Sequence changes in a nanobody against Ribonuclease Z

The target was Ribonuclease Z from Avrilella dinanensis, possibly a single domain of it: MKVKEKGHTVIITQASEAVTDFLDKLTAEYAQFKDKNLIIDLSGENTSDVQLFDSLSEKHRNNKKSFVLVMNHADIDDLEDDIIIVPTLQEAHDVIEMEEIERDLGF

The starting nanobody, numbered sequentially rather than by an antibody scheme: QVQLQESGGGLVQAGGSLRLSCAASGNVSSLSVMGWYRQAPGKEREFVAGIRPDGTKYADSVKGRFTISRDNAKNTVYLQMNSLKPEDTAVYYCAALSREDKKLYWGQGTQVTVSS

The two are predicted to dock like this:
């Protein structure tokens, strides 16, 4: 699990580990990220992995912070999930910027 | 689904003005925030201005020169660009966030060229 901070946003990248080990570590360290917008950059293309993040995503969004998954997959628009999923890091940053404007946090 | 259509781009001299329009169609009631981004050749796309019902936000580079506004009856967002500089030359993209669709929508872009 690789962590990079950029302003009010933390980018958490799945490296070579399995998605379940990645999620376990993210969950164990979550307290340090709870007040930041989160981009979760997944290395896998398995769309069933998205559902593993539902509980953490709901918790984070209920704290009024952005939670965006990056997954380079052709059919992400076909997924029926409450999590915003985008194909690139650039689009994840764009979504978060627009959500901050929506939340009036973009000073 | 939402479609965004930009218009109003063109060639203008430095110090001049242009007004961009972005008309939204489709499921427009789902849109919470609309805004403008721009991309100059060889550069990353950058935020310019955004609007929601009770507020606006501007990039520092355009603050005081650009004004974003919205006509809710027409579902159209405008970008009034005054005191234009050659550095404002870019393709300008309209963007809209849909909470219902969990998606950021983009227009096709409109070219703005500011000559010195």
């Amino acid at each position: 699990m690789k962590v990079k901070e950029k302003g009010h946003t933390v980018i958490i990248t799945q490296a070579s580990e399995a998605v379940t080990d990645f999620l376990d570590k993210l969950t164990a360290e979550y307290a340090q990220f709870k007040d930041k917008n989160l981009i979760i950059d997944l290395s896998g293309e398995n769309t069933s992995d998205v559902q593993l993040f539902d509980s953490l995503s709901e918790k984070h969004r209920n704290n009024k912070k952005s939670f965006v998954l990056v997954m380079n997959h052709a059919d992400i628009d076909d997924l029926e999930d409450d999590i915003i999923i985008v194909p690139t890091l650039q689009e994840a940053h764009d979504v978060i910027e627009m959500e901050e404007i929506e939340r009036d946090l973009g000073f | 689904q939402v479609q965004l259509q930009e218009s109003g781009g063109g060639l203008v001299q430095a110090g001049g003005s242009l007004r961009l329009s972005c008309a939204a169609s489709g499921n427009v009631s789902s849109l919470s925030v609309m805004g403008w981004y721009r991309q100059a050749p060889g550069k990353e796309r950058e935020f310019v201005a955004g609007i929601r019902p009770d507020g606006t936000k501007y990039a520092d580079s355009v603050k005081g020169r650009f004004t974003i506004s919205r006509d809710n009856a027409k579902n159209t967002v405008y970008l009034q660009m005054n005191s234009l500089k050659p550095e404002d030359t870019a393709v300008y993209y309209c963007a809209a966030l849909s909470r219902e669709d969990k998606k950021l929508y983009w227009g096709q872009g409109t070219q703005v060229t500011v000559s010195s």

Every structure and every effect on binding described here was predicted by computer, and none was measured.

1. The first variant changed binder Val33 to Leu in CDR1 and was predicted to bind much more weakly than the starting design, which remained the incumbent. Valine had rested against target Met98 and Ile101, whereas the leucine variant could not be placed reliably on the target. Both residues are hydrophobic, so leucine's greater length or different branching was probably the problem.

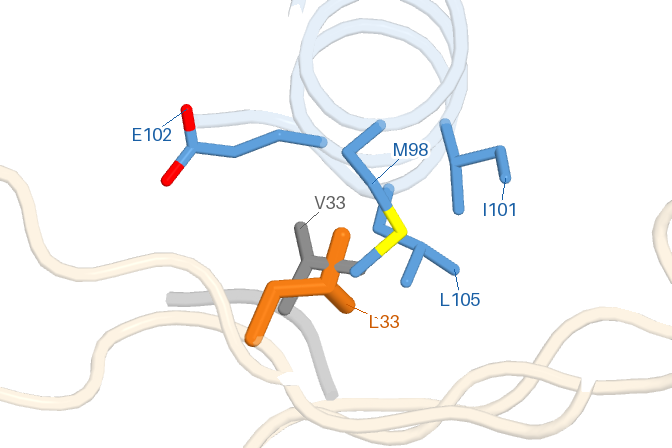
Val33 to Leu near target Met98, Ile101, Glu102 and Leu105, with the old side chain gray, the new one orange and target residues blue. Only one of the repeated predictions is pictured each time, with dashes for its possible hydrogen bonds; some don't hold up in repeat predictions, and the text doesn't count them.

2. Changing binder Gly35 to Glu, also in CDR1, was expected to hurt badly. Glycine had only grazed target Met98, and with glutamate no dependable complex emerged. A charged side chain beside that methionine would plausibly lack both room and access to water.

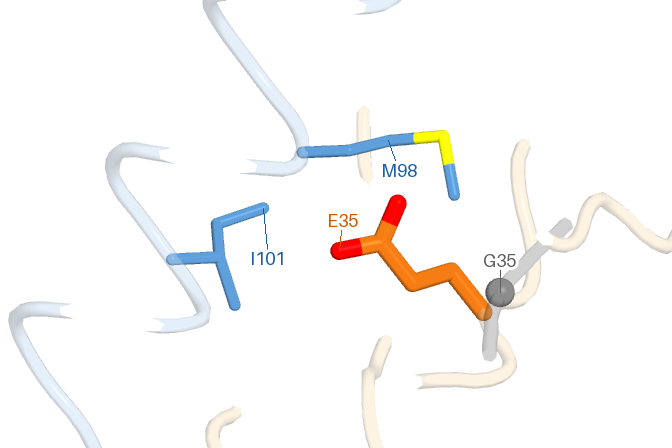
Gly35 to Glu beside target Met98 and Ile101.

3. In CDR3, binder Leu97 to Lys was predicted to be advantageous and gave a new incumbent. Leucine had lain against target Met98 and Glu99. Lysine left the methionine but formed salt bridges with target Glu99 and Glu102, apparently suiting this acidic stretch of helix. Among other shifts, binder Lys57 gained a salt bridge to target Glu97, while binder Arg99 lost its bridge to target Glu102.

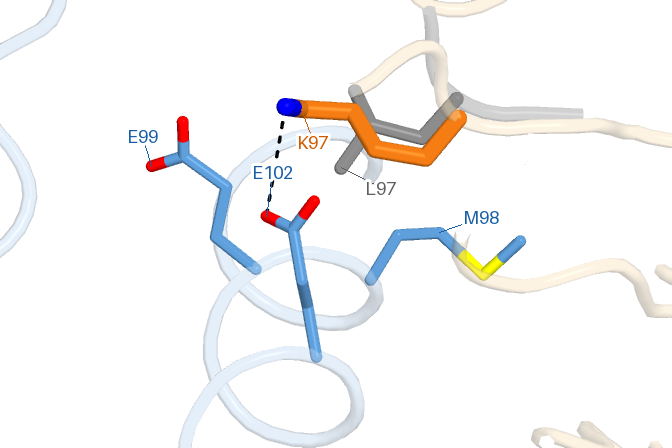
Leu97 to Lys with target Met98, Glu99 and Glu102.

4. With binder Arg99 to Gln in CDR3, the nanobody was predicted to bind more tightly, and the change was carried forward. Both side chains merely brushed target Glu102, so their own contacts explained little. Elsewhere, binder Trp106 gained a hydrogen bond to target Glu91, and binder Lys102 no longer sat close to the like-charged target Arg61. Either shift may have contributed.

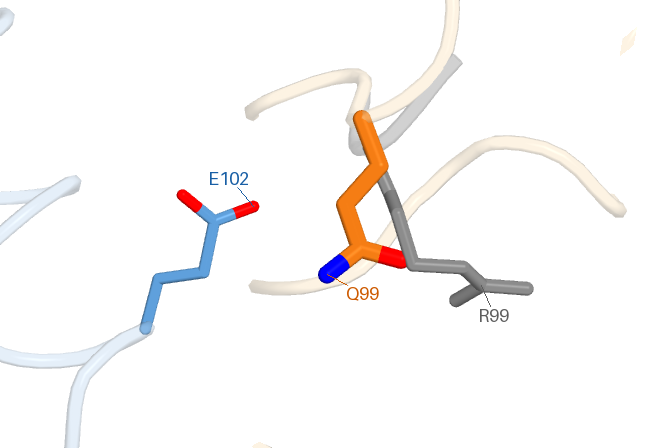
Arg99 to Gln next to target Glu102.

5. This variant combined binder Val33 to Leu with Arg52 to Leu in CDR2 and was predicted to bind more weakly than the incumbent. Leu33 kept valine's contacts with target Met98, Ile101 and Glu102. Binder position 52 traded a hydrogen bond to the target Glu102 backbone for packing against Glu102, Leu105 and Phe107. Binder Tyr37 also let go of target Asp94 and hydrogen-bonded to Glu97 instead. This variant alone could not apportion the blame.

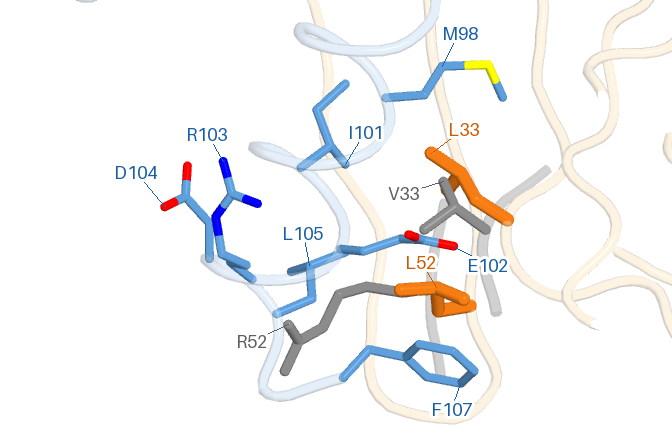
Arg52 to Leu and Val33 to Leu among target Met98, Ile101, Glu102, Leu105 and Phe107.

6. Binder Val33 to Leu alone, on the same incumbent, was predicted to be severely damaging. Valine's contacts with target Met98, Ile101 and Glu102 gave way to an uncertain binding arrangement. Since the double change had fared less badly, binder Leu52 seemed to have cushioned the damage in this background.

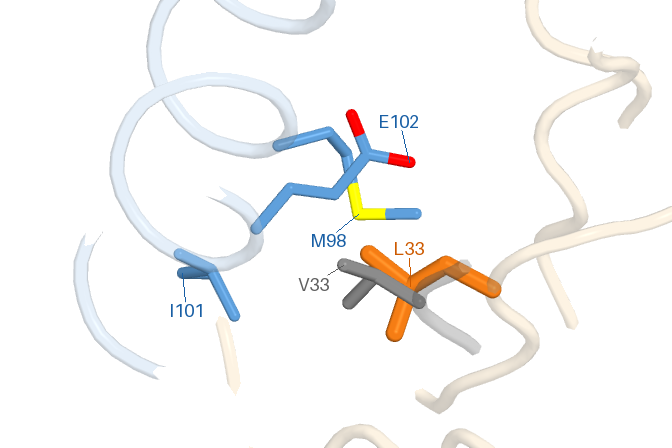
Val33 to Leu against target Met98, Ile101 and Glu102.

7. Together, binder Leu31 to Ile in CDR1 and Lys97 to Leu in CDR3 were expected to help, and both joined Gln99 in the incumbent. Neither residue at position 31 touched the target consistently. The restored Leu97 gave up lysine's salt bridges and regained contact with target Met98, while binder Gln99 gained a hydrogen bond to target Glu99 and settled against Glu102. Leucine may have suited a neighboring glutamine, or Ile31 may have acted through loop shape, but the two changes were not separated.

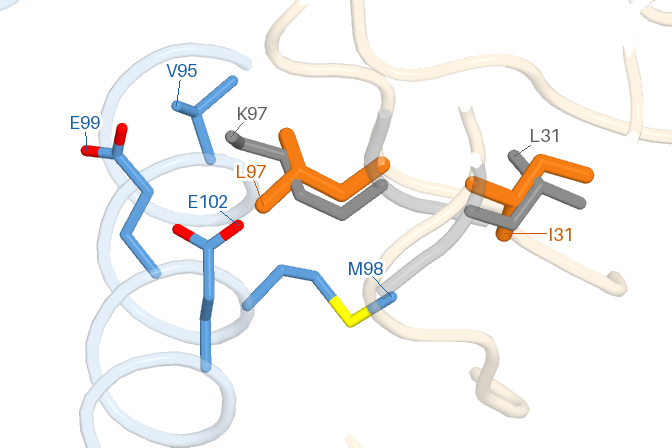
Lys97 to Leu and Leu31 to Ile, shown with target Val95, Met98, Glu99 and Glu102.

8. The binder pair Val33 to Leu and Arg52 to Leu, applied to this incumbent, was predicted to be damaging. Arg52 now had a salt bridge to target Asp104 as well as its hydrogen bond to the Glu102 backbone. Leucine could make neither and simply leaned on target Glu102 and Leu105. Binder Leu33 held target Met98 and Ile101 but lost Glu102, so both changes may have carried a cost.

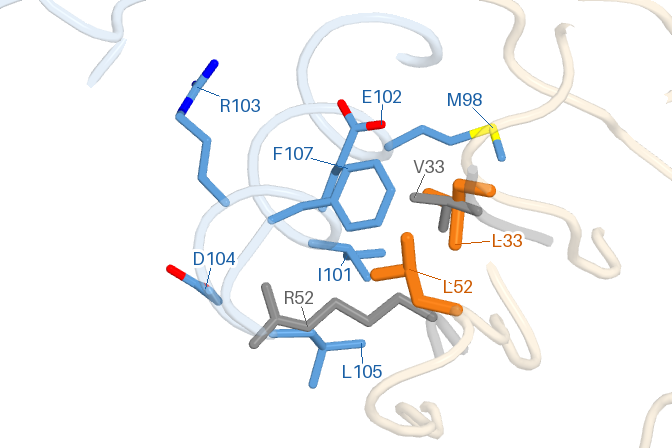
Arg52 to Leu and Val33 to Leu near target Met98, Ile101, Glu102, Asp104 and Leu105.

9. With only Val33 to Leu added to the incumbent, the nanobody was predicted to bind more weakly. This time leucine reached the same target residues as valine, but the surrounding contacts shifted. Binder Ser32 lost its packing against target Glu102, as did binder Tyr37 against target Asp94, suggesting that the larger residue disturbed a close fit.

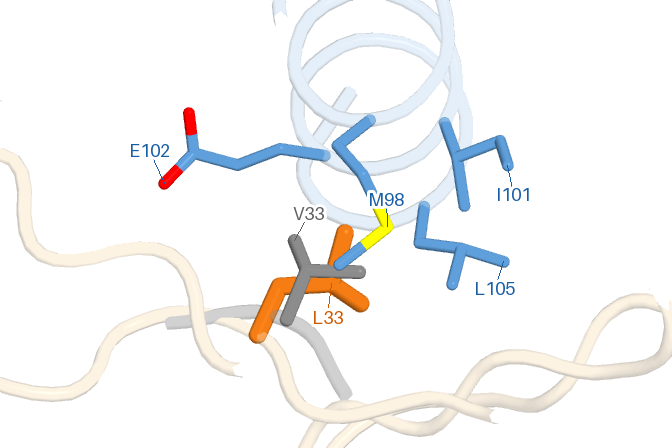
Val33 to Leu alongside target Met98, Ile101, Glu102 and Leu105.

10. Binder Ser32 to Asp in CDR1, with Leu104 to Gly in CDR3, was expected to hurt greatly. Serine had hydrogen-bonded to target Glu102, while aspartate found no lasting partner. Leucine had covered target Asp94, Val95 and Met98, while glycine only skimmed Met98 and Ile101, with the nanobody docked differently. Charge repulsion and lost hydrophobic packing were both plausible causes.

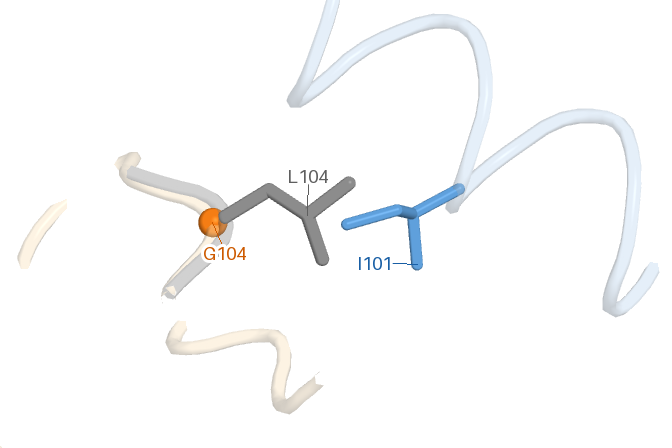
Leu104 to Gly near target Ile101, with the old binder laid onto the new pose.

11. Changing binder Arg52 to Asp was predicted to be damaging. The salt bridge to target Asp104 and the hydrogen bond to the Glu102 backbone disappeared, replaced by a contact with target Leu105. A short, negative side chain probably could not stand in for a long, positive hydrogen-bond donor at this acidic site.

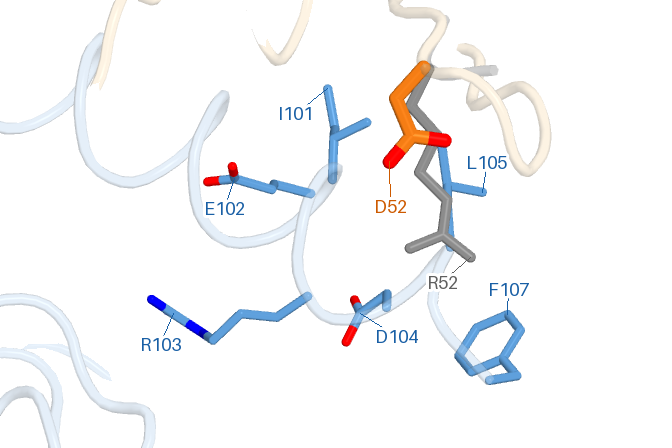
Arg52 to Asp with target Glu102, Asp104, Leu105 and their neighbors.

12. Binder Lys57 to Glu in CDR2 was predicted to be tolerated, with about the same binding, and the incumbent stayed. Glutamate lost the salt bridge to target Glu97 and came near the like-charged Asp104, but still lay against target Ile101. The contacts did not explain so mild a result, though solvent-exposed salt bridges often contribute little.

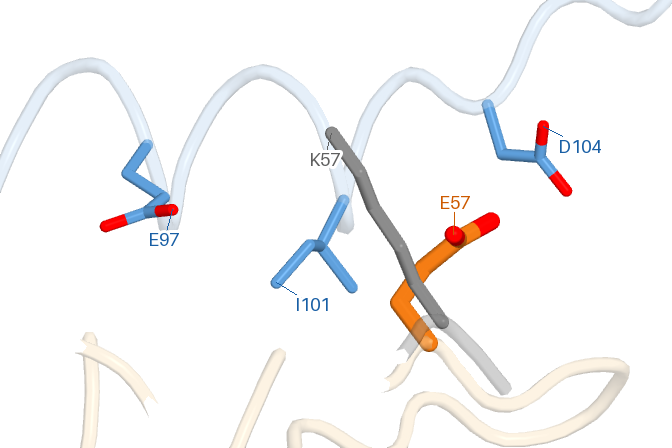
Lys57 to Glu among target Glu97, Ile101 and Asp104.

13. The variant carrying binder Gln99 to Asp was predicted to bind more weakly. Glutamine had hydrogen-bonded to target Glu99 and Glu102, whereas aspartate only put a negative charge near Glu102. The likely cost was exchanging an amide that donates hydrogen bonds to carboxylates for a group that repels them.

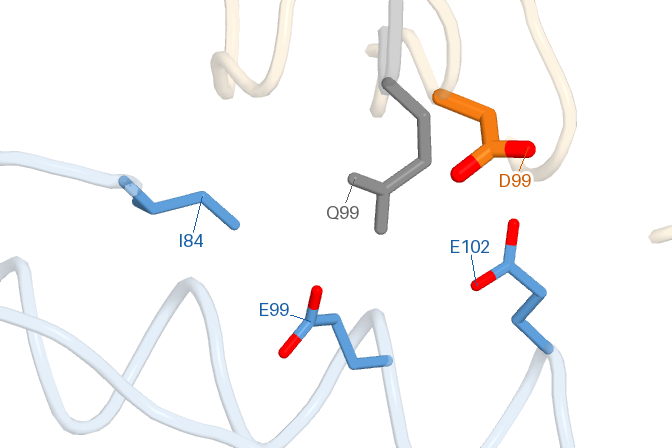
Gln99 to Asp with target Ile84, Glu99 and Glu102.

14. Binder Leu104 to Ser was predicted to be highly damaging. Without leucine against target Asp94, Val95 and Met98, the nanobody had no convincing docked position. Serine was presumably too small and polar to cover that patch of helix.

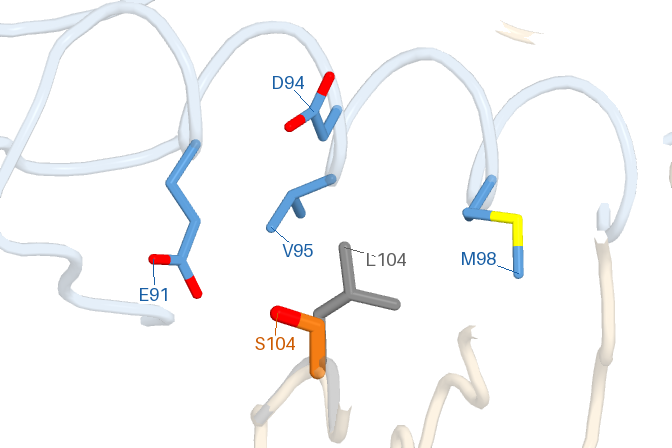
Leu104 to Ser near target Glu91, Asp94, Val95 and Met98, with the variant laid onto the earlier design's pose.

15. After Ser32 to Tyr, the nanobody was predicted to bind far more weakly. Tyrosine still touched target Glu102 but lacked serine's hydrogen bond, and binder Gln99 lost its bond to target Glu99. Both side chains carry a hydroxyl, but the ring probably held it too far out to serve the same partner.

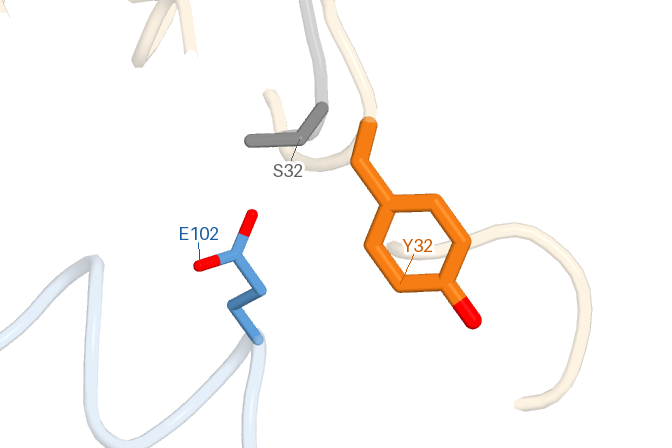
Ser32 to Tyr beside target Glu102.

16. In CDR2, binder Gly50 to Leu was expected to hurt severely. Glycine had made glancing contact with target Ile101, and the variant yielded no trustworthy complex. Although leucine is a good chemical match for isoleucine, there was probably no space for it.

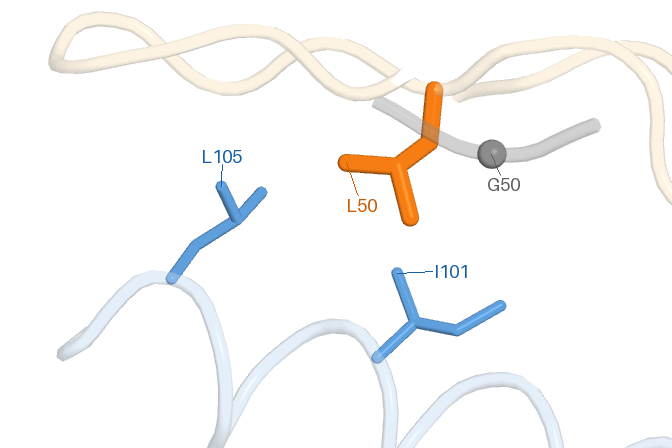
Gly50 to Leu near target Ile101 and Leu105.

17. Combining binder Ser32 to Lys with Leu104 to Ile gave a variant predicted to bind much more weakly. Serine had bonded to target Glu102 and leucine had covered target Asp94, Val95 and Met98, but the new complex was too uncertain to interpret. Lysine's length, isoleucine's branching near the backbone, or both could have spoiled the fit.

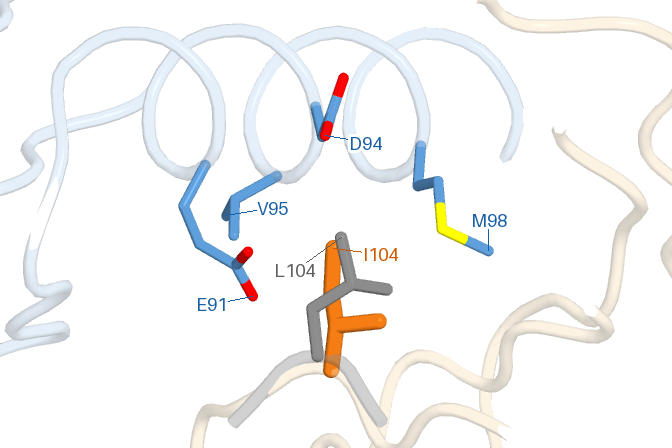
Leu104 to Ile with target Glu91, Asp94, Val95 and Met98.

The best design was variant 7, predicted to bind much more tightly than the starting nanobody, with a confidently modelled interface. Because position 97 had returned to leucine, its only net changes were Leu31 to Ile and Arg99 to Gln.

Its sequence was: QVQLQESGGGLVQAGGSLRLSCAASGNVSSISVMGWYRQAPGKEREFVAGIRPDGTKYADSVKGRFTISRDNAKNTVYLQMNSLKPEDTAVYYCAALSQEDKKLYWGQGTQVTVSS

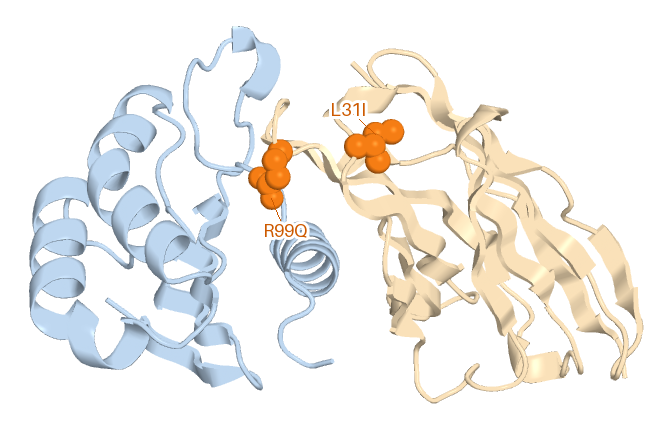
The whole final complex, with the target pale blue, the binder pale orange and the side chains that differ from the start as orange spheres.

The predictions favored a binder that fitted hydrophobic side chains closely against target Val95, Met98 and Ile101 and offered polar partners to the surrounding acids. On the binder, that meant valine at 33 and leucine at 104. Position 97 could use either leucine's packing or lysine's salt bridges, with leucine and Ile31 together in the best design. The binder's framework residues Tyr37, Arg45, Phe47 and Trp106 also lined the interface but were never varied.

Around target Glu99, Glu102 and Asp104, the predictions favored hydrogen-bond donors of suitable reach: a small serine at binder position 32, arginine at 52 and a neutral glutamine at 99. The charge at binder position 57 appeared to matter little. They disfavored enlarging binder Ser32 or Val33, putting bulky residues in place of Gly35 or Gly50, shrinking Leu104, and introducing aspartate at 52 or 99.